Designing a minibinder for YceI

How can a small helical protein suit a site that mixes greasy side chains, charges and exposed loop backbone? That is the problem posed by YceI, a polyisoprenoid-binding protein from Mucilaginibacter. Nothing here is measured: all structures and binding effects are computational predictions.

Target sequence: MKRLFFALILLLPAISMAQTKYNVTSSSVTYVVKNLGINTGGGFGGLQTASIVFDKQHLDASSIQATVDVKKLDSGIDSRDEHMKGADFFDVEHYPTITIKSVSFKQKGGNKFVGVFDLTLKATTKRIEIPFTLTDTGSNAVFQGSFKINRMDYGVGGSTLTLSNDVTIAVNIQAAK

Starting binder, 64 residues: MSPRERIRAAYAVILRMLEEEMREHPGRLSPAEVERKLRRIENARSDEEKAYHLQDFEEYIKKR

This is the structural model for those sequences.
């Protein structure tokens, strides 16, 4: 007599314990500043480098570091771009990159977060808060953040009656897991 | 205040700064460069471009 055993094999899904590493697929870093009440602005052609390890379940193990290439500055006015890369503004010959490095993160509800970052611009590093959202669509994600700086805090140009000190920065990052 | 009113007011202030600088430090500013920067302001094709050229001129006058 042949004994037939049907074993029910429970396939448990493998639980991934790996931290979520994001590979940037496209990015945008732009700025807006007022000149005599007129919004003017430009961009840096996106991120030069990025290291993004982010897990909303493990914020204490998450980190974000990114740079922009200041030589890629494009304001739409060639003489302005040359001026902004010069010694009085970004001084690209001595400071070719702008860098952020994360310190900590807080979740603010849903997909909203605030990151504490060290922003290095020229010879000055200052700790800032960047509110951002993470929209996760499974294999892809979008990080979107916006913040203000005072350019005088970093020695980016002098005080003028024309150009405002306050600069609004927007960062948009599309990434794959 | 409108952008054009702001531009006109700023231009007047900057021209007074130029006059004072030329009086107090004769020869510091190049006459050719002053004329070139004034021409860029006058020939600007938008309010944004004119505001930029005013900023550039202000910085030039103030730079040591």
């Amino acid at each position: 007599m042949k004994r037939l055993f049907f074993a029910l094999i429970l396939l448990l899904p493998a639980i991934s314990m790996a931290q979520t590493k994001y590979n940037v697929t496209s990015s945008s870093v732009t700025y807006v500043v007022k000149n005599l009440g007129i919004n003017t602005g430009g961009g840096f052609g996106g991120l030069q480098t990025a290291s993004i390890v982010f897990d909303k379940q493990h914020l204490d193990a998450s980190s974000i570091q990114a740079t922009v290439d200041v030589k890629k500055l494009d304001s739409g006015i060639d003489s302005r771009d040359e001026h902004m890369k010069g010694a009085d503004f970004f001084d690209v010959e001595h400071y070719p990159t702008i860098t952020i490095k994360s310190v900590s993160f807080k979740q603010k509800g849903g997909n909203k977060f605030v990151g504490v970052f060290d922003l290095t611009l020229k010879a000055t590093t200052k700790r800032i808060e960047i509110p951002f959202t993470l929209t996760d669509t499974g294999s892809n994600a979008v990080f979107q953040g916006s913040f203000k700086i005072n350019r005088m805090d970093y020695g980016v140009g002098g005080s003028t009656l024309t150009l405002s000190n306050d600069v609004t920065i927007a960062v948009n990052i599309q990434a794959a897991k | 205040m409108s952008p054009r009113e702001r531009i006109r007011a700023a231009y007047a202030v900057i021209l007074r700064m130029l006059e004072e600088e030329m009086r107090e430090h004769p020869g510091r500013l190049s006459p050719a460069e002053v004329e070139r920067k004034l021409r860029r302001i006058e020939n600007a094709r938008s309010d944004e471009e004119k505001a930029y050229h005013l900023q550039d001129f202000e910085e030039y006058i103030k730079k040591r």

Each step alters the working design, the best so far, and is compared with it. Residues belong to the binder unless marked as the target's.

1. Q: Valine 13 to isoleucine, in helix 1, comes with tyrosine 52 to phenylalanine, in helix 3. Val13 grazes target Leu161; Tyr52 rests against target Ser79, Arg80 and His83, hydrogen-bonding to the serine's backbone. Is this variant worth synthesizing for tighter binding?

A: Likely so, by prediction, and both substitutions carry forward. Ile13 packs against target Leu161, while Phe52 keeps the ring's packing without the hydrogen bond. Isoleucine's extra carbon may help, though the effects cannot be separated.

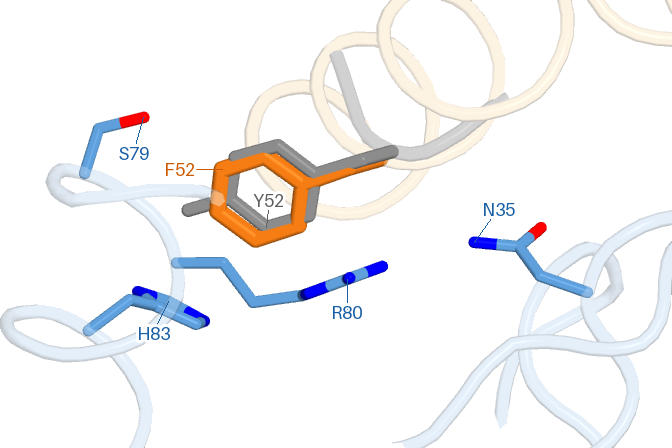
Tyrosine 52 (gray) to phenylalanine (orange), with target Asn35, Ser79, Arg80 and His83 in blue. In every panel, a dashed line is a polar contact in that particular model; a bond that most other predictions lack is treated as absent in the text.

2. Q: In helix 3, Asp47 and Asp56 only brush target Ile38 and His83, respectively. Is aspartate 47 to isoleucine, with aspartate 56 to valine, expected to enhance or reduce affinity?

A: It is expected to enhance it greatly, and both join the working design. Ile47 now packs against target Ile38, and Val56 against target His83. Branched hydrocarbons probably cover these surfaces better than carboxylates, which are costly to strip of water.

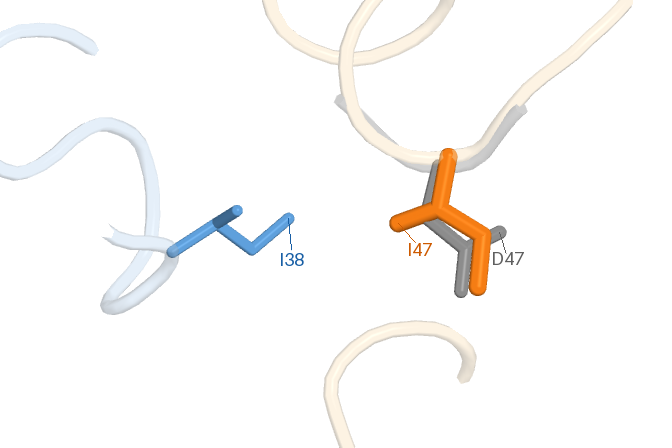
Aspartate 47 to isoleucine, beside target Ile38.

3. Q: Lys50 makes no lasting contact, while Phe52 lies against target Ser79, Arg80 and His83. Would lysine 50 to alanine, with phenylalanine 52 to tryptophan, make a stronger or weaker candidate?

A: Much weaker, the prediction suggests, so neither is kept. Trp52 reaches target Ile77 and hydrogen-bonds to target Ser79, but Glu48 loses target Ile77 and Val56 loses target His83. The larger ring may displace its neighbours.

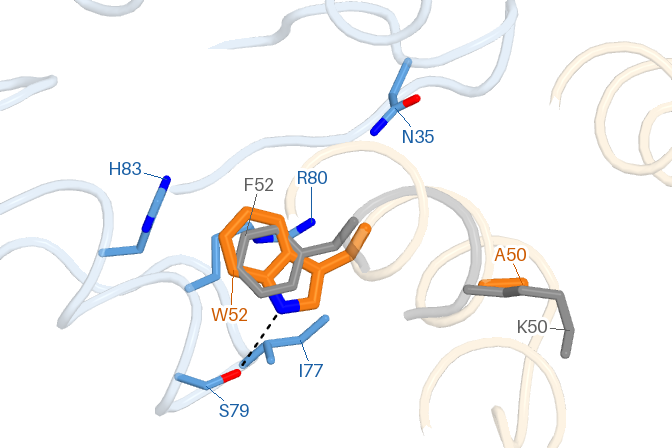
Phenylalanine 52 to tryptophan and lysine 50 to alanine, with target Ile77, Ser79, Arg80 and His83.

4. Q: Pro3, in helix 1, touches target Ile38. Glu58, in helix 3, lies against target Thr160 and Leu161, hydrogen-bonding to the target's Leu161 and Thr162 backbone and Thr162 side chain. Is binding better with proline 3 to glutamate and glutamate 58 to glycine?

A: No, it is predicted to be far worse, and both are dropped. Glu3 still touches target Ile38, but Gly58 makes no steady contact. Losing the carboxylate's grip on the loop is a likely cause, and glycine may also loosen the helix.

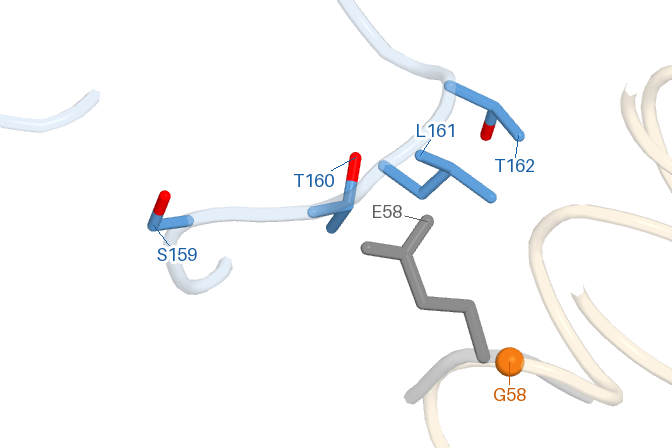
Glutamate 58 to glycine, with target Ser159 through Thr162.

5. Q: Glu59 hydrogen-bonds to target His83 and touches target Phe89; Lys63, just beyond helix 3, forms a salt bridge with target Asp88. After glutamate 59 to isoleucine and lysine 63 to glutamate, how well does the binder bind?

A: Far less well, by prediction; the working design stands. Ile59 meets target Thr160 instead, and Glu63 has no steady partner. The lost polar links probably matter, and Glu63 may repel target Asp88.

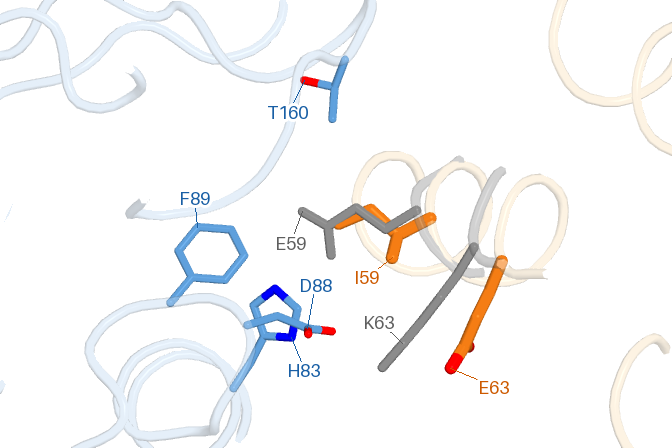
Glutamate 59 to isoleucine and lysine 63 to glutamate, with target His83, Asp88, Phe89 and Thr160.

6. Q: Ile47 sits against target Ile38, and Val56 against target His83. Is isoleucine 47 to phenylalanine, with valine 56 to aspartate, neutral for binding?

A: No, it is computed to be very detrimental and is discarded. Both new residues only skim those partners. This supports step 2 and suggests that position 47 needs the right shape as well as a nonpolar surface.

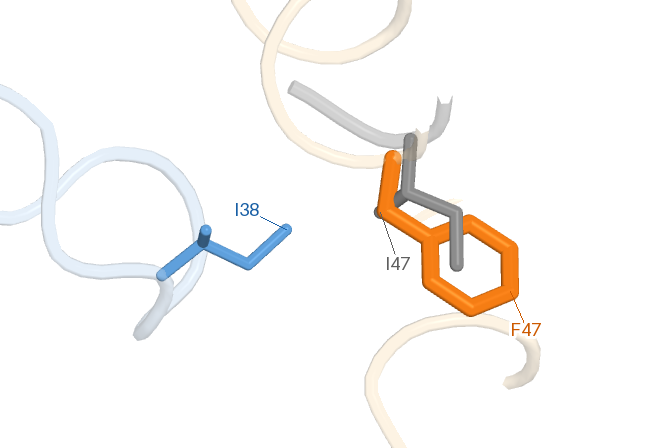
Isoleucine 47 to phenylalanine, beside target Ile38.

7. Q: Ile47 covers target Ile38, and Glu58 holds the target's Thr160 to Thr162 loop. Is a variant with isoleucine 47 to asparagine and glutamate 58 to aspartate worth making?

A: No, predicted binding is much worse, so neither stays. Asn47 hardly reaches target Ile38, and Asp58 retains only packing and a backbone hydrogen bond with target Leu161. Both losses may contribute.

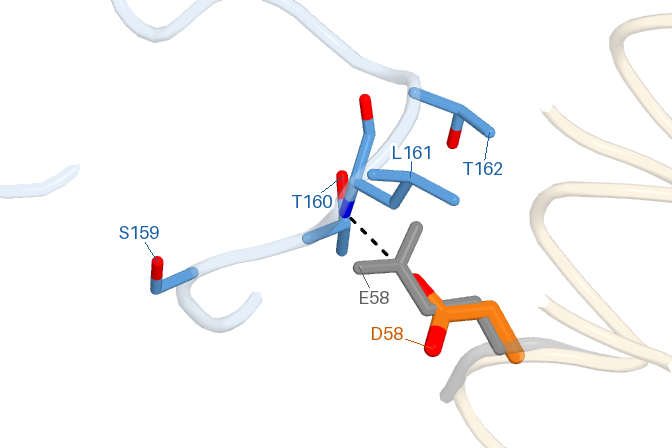
Glutamate 58 to aspartate, with target Ser159 through Thr162.

8. Q: Ala10, in helix 1, contacts target Leu36. Glu48, in helix 3, touches target Thr40 and Ile77 and forms a salt bridge with target Arg80. Should alanine 10 to glycine, with glutamate 48 to aspartate, enhance or reduce affinity?

A: Enhancement is expected, and both carry forward. Gly10 largely releases target Leu36, while Asp48 keeps the salt bridge and hydrogen-bonds to target Thr40. Arg6 gains target Gly37 and Ile38, and Ile7 also meets that isoleucine. The smaller residues may let helix 1 settle closer.

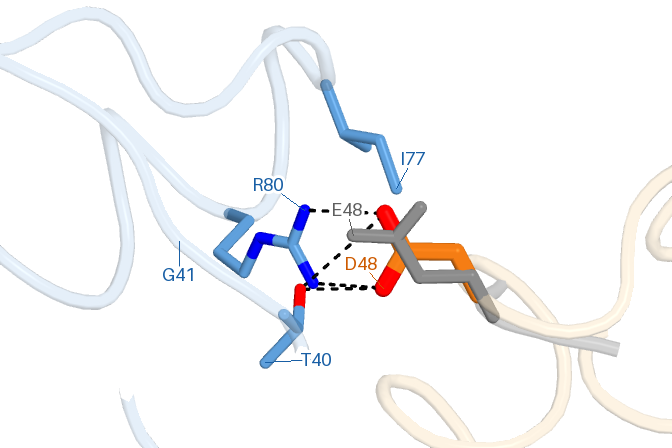
Glutamate 48 to aspartate, with target Thr40, Gly41, Ile77 and Arg80.

9. Q: Leu54, in helix 3, rests on target Leu36, and Lys63 pairs with target Asp88. Would leucine 54 to asparagine, with lysine 63 to tyrosine, give a stronger or weaker candidate?

A: Much weaker, it seems from the prediction, and it is set aside. The binder cannot be placed reliably, so new contacts are unknown. Removing a hydrophobic contact and a charge pair is a plausible cause.

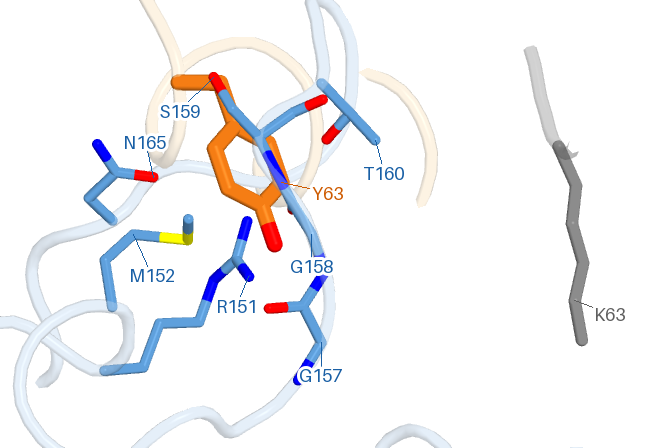
Lysine 63 to tyrosine, overlaid on the earlier design's pose, with target residues including Arg151, Met152 and Gly157 through Thr160.

10. Q: Ile7 touches target Ile38; Gln55, in helix 3, hydrogen-bonds to target Asn35 and lies against target Leu163. Does binding improve with isoleucine 7 to arginine and glutamine 55 to arginine?

A: No, it is modelled as far worse, and neither is kept. No trustworthy bound arrangement emerges, so it is only a guess that long, charged side chains fit poorly here.

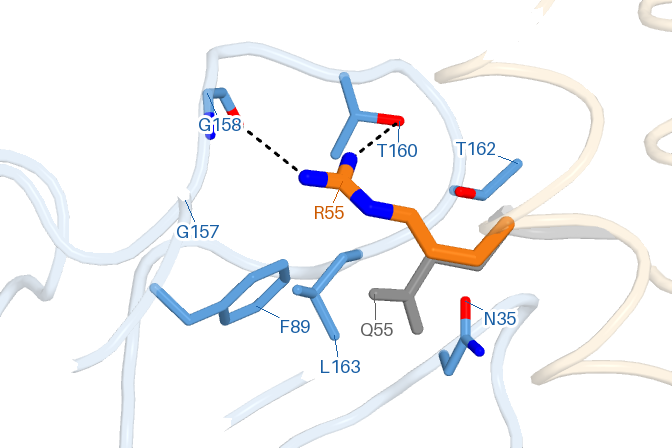
Glutamine 55 to arginine, with target residues including Asn35, Phe89 and Leu163.

11. Q: Glu49 touches target Ile77, while Gln55 engages target Asn35 and Leu163. After glutamate 49 to isoleucine and glutamine 55 to tyrosine, how well does the binder bind?

A: Much less well, as computed; both are dropped. Ile49 keeps its predecessor's contact. Tyr55 packs against target Phe89, Thr160, Thr162 and Leu163 but lacks the hydrogen bond, and Glu59 loses target Phe89. Broader packing apparently fails to repay these losses.

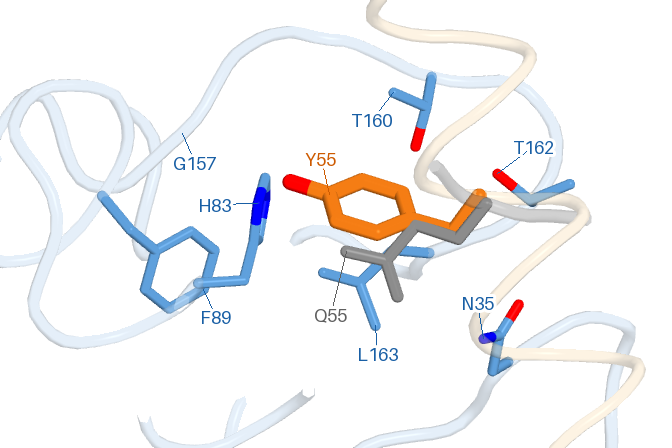
Glutamine 55 to tyrosine, with target Asn35, Phe89, Thr160, Thr162 and Leu163.

12. Q: Arg6 lies across target Gly37 and Ile38, and Glu49 against target Ile77. Is arginine 6 to leucine, with glutamate 49 to asparagine, a neutral change?

A: Yes, it is predicted to be neutral, and the working design stays. Leu6 retains target Ile38, and Asn49 retains target Ile77, suggesting that neither contact requires a charge.

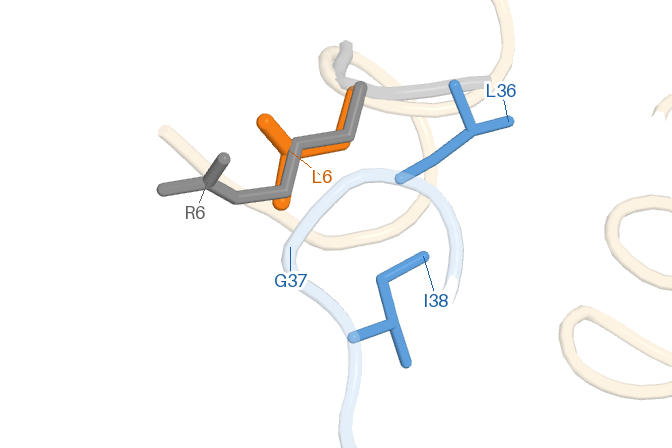
Arginine 6 to leucine, with target Leu36, Gly37 and Ile38.

13. Q: In helix 1, Ile7 meets target Ile38 and Met17 meets target Leu161. Is isoleucine 7 to tyrosine, with methionine 17 to valine, worth synthesizing for tighter binding?

A: Probably not; predicted binding looks unchanged, and neither is adopted. Tyr7 only grazes target Leu36 and Ile38, and Val17 target Leu161. Ile47 and Lys62 lose contacts, while Ile14 gains target Thr162. The contacts do not readily explain the tie.

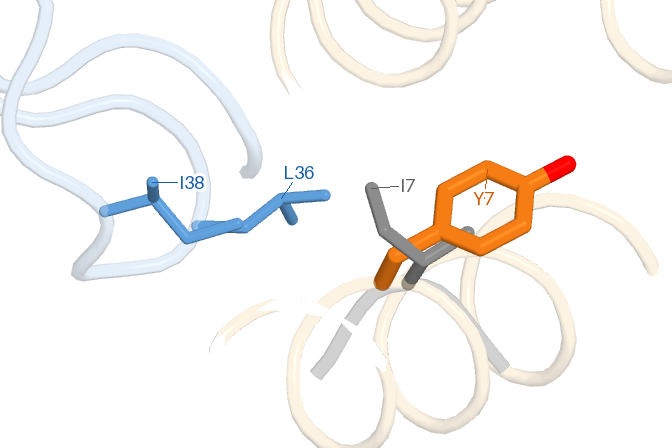
Isoleucine 7 to tyrosine, with target Leu36 and Ile38.

14. Q: Val56 leans on target His83, and Glu58 grips target Thr160 through Thr162. Is valine 56 to alanine, with glutamate 58 to aspartate, expected to raise or lower affinity?

A: It is expected to lower it, so both are discarded. Ala56 has no steady contact. Asp58 keeps the hydrogen bonds this time but stops packing against target Leu161, and Ile47, Ala51 and Lys62 each lose a contact. The shorter side chains may force a shift in seating.

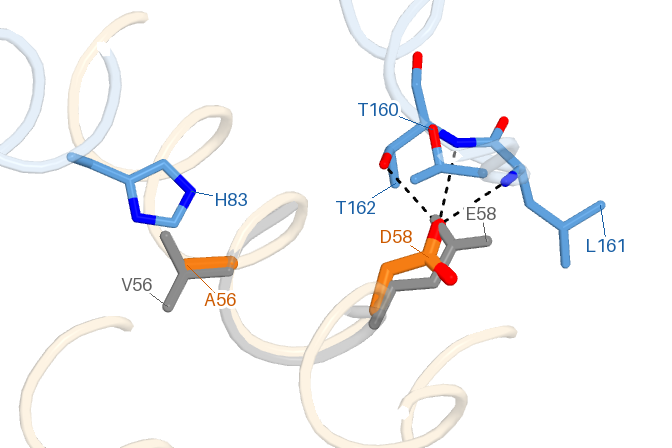
Glutamate 58 to aspartate and valine 56 to alanine, with target His83 and Thr160 through Thr162.

15. Q: Glu59 engages target His83 and Phe89, and Lys63 pairs with target Asp88. Is binding better with glutamate 59 to arginine and lysine 63 to phenylalanine?

A: No, it is predicted to be far worse, and neither is kept. Arg59 takes over the salt bridge and still touches target Phe89, while Phe63 meets target Gly158. The hydrogen bond to target His83 disappears, as does packing by Met17 and Ile47, which may explain the decline.

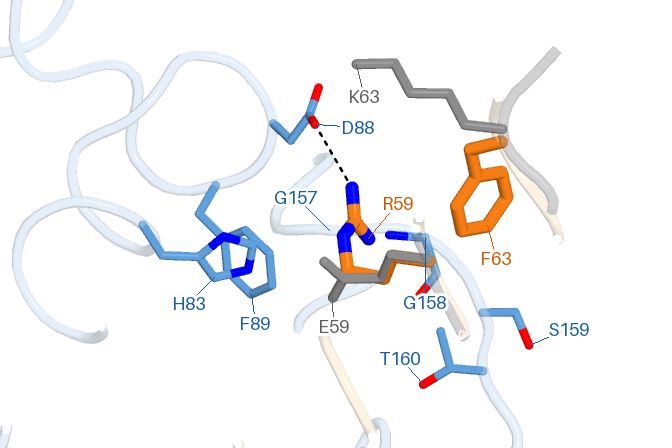
Glutamate 59 to arginine and lysine 63 to phenylalanine, with target His83, Asp88, Phe89 and Gly158.

The best design comes from step 8 and carries Gly10, Ile13, Ile47, Asp48, Phe52 and Val56. Its interface is confidently modelled, and its predicted binding is far better than the starting binder's.

Final sequence: MSPRERIRAGYAIILRMLEEEMREHPGRLSPAEVERKLRRIENARSIDEKAFHLQVFEEYIKKR

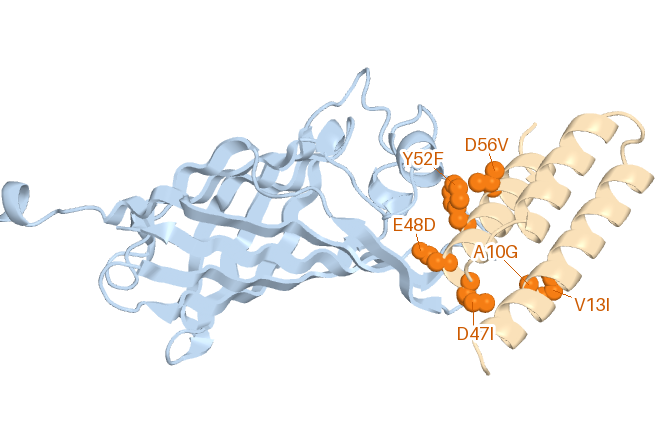
The final complex, with the target pale blue, the binder pale orange and side chains that differ from the start as orange spheres.

What does this target want? The predictions favor an interface carried by helix 3, with branched nonpolar residues at 47 and 56 against target Ile38 and His83, phenylalanine at 52 and leucine at 54. Helix 1 adds packing against target Ile38 and Leu161 and tolerates some variation at 6, 7 and 17.

They also favor matched polar partners: Asp48 for target Thr40 and Arg80, Gln55 for target Asn35, Glu58 for the target's Leu161 and Thr162 backbone, Glu59 for target His83, and Lys63 for target Asp88. Because substitutions come in pairs, each preference is an inference. With that caution, the predictions argue against bulkier residues at 52 or 55, polar or aromatic ones at 47, aspartate or alanine at 56, shortening 58, and removing or reversing the charges at 59 and 63.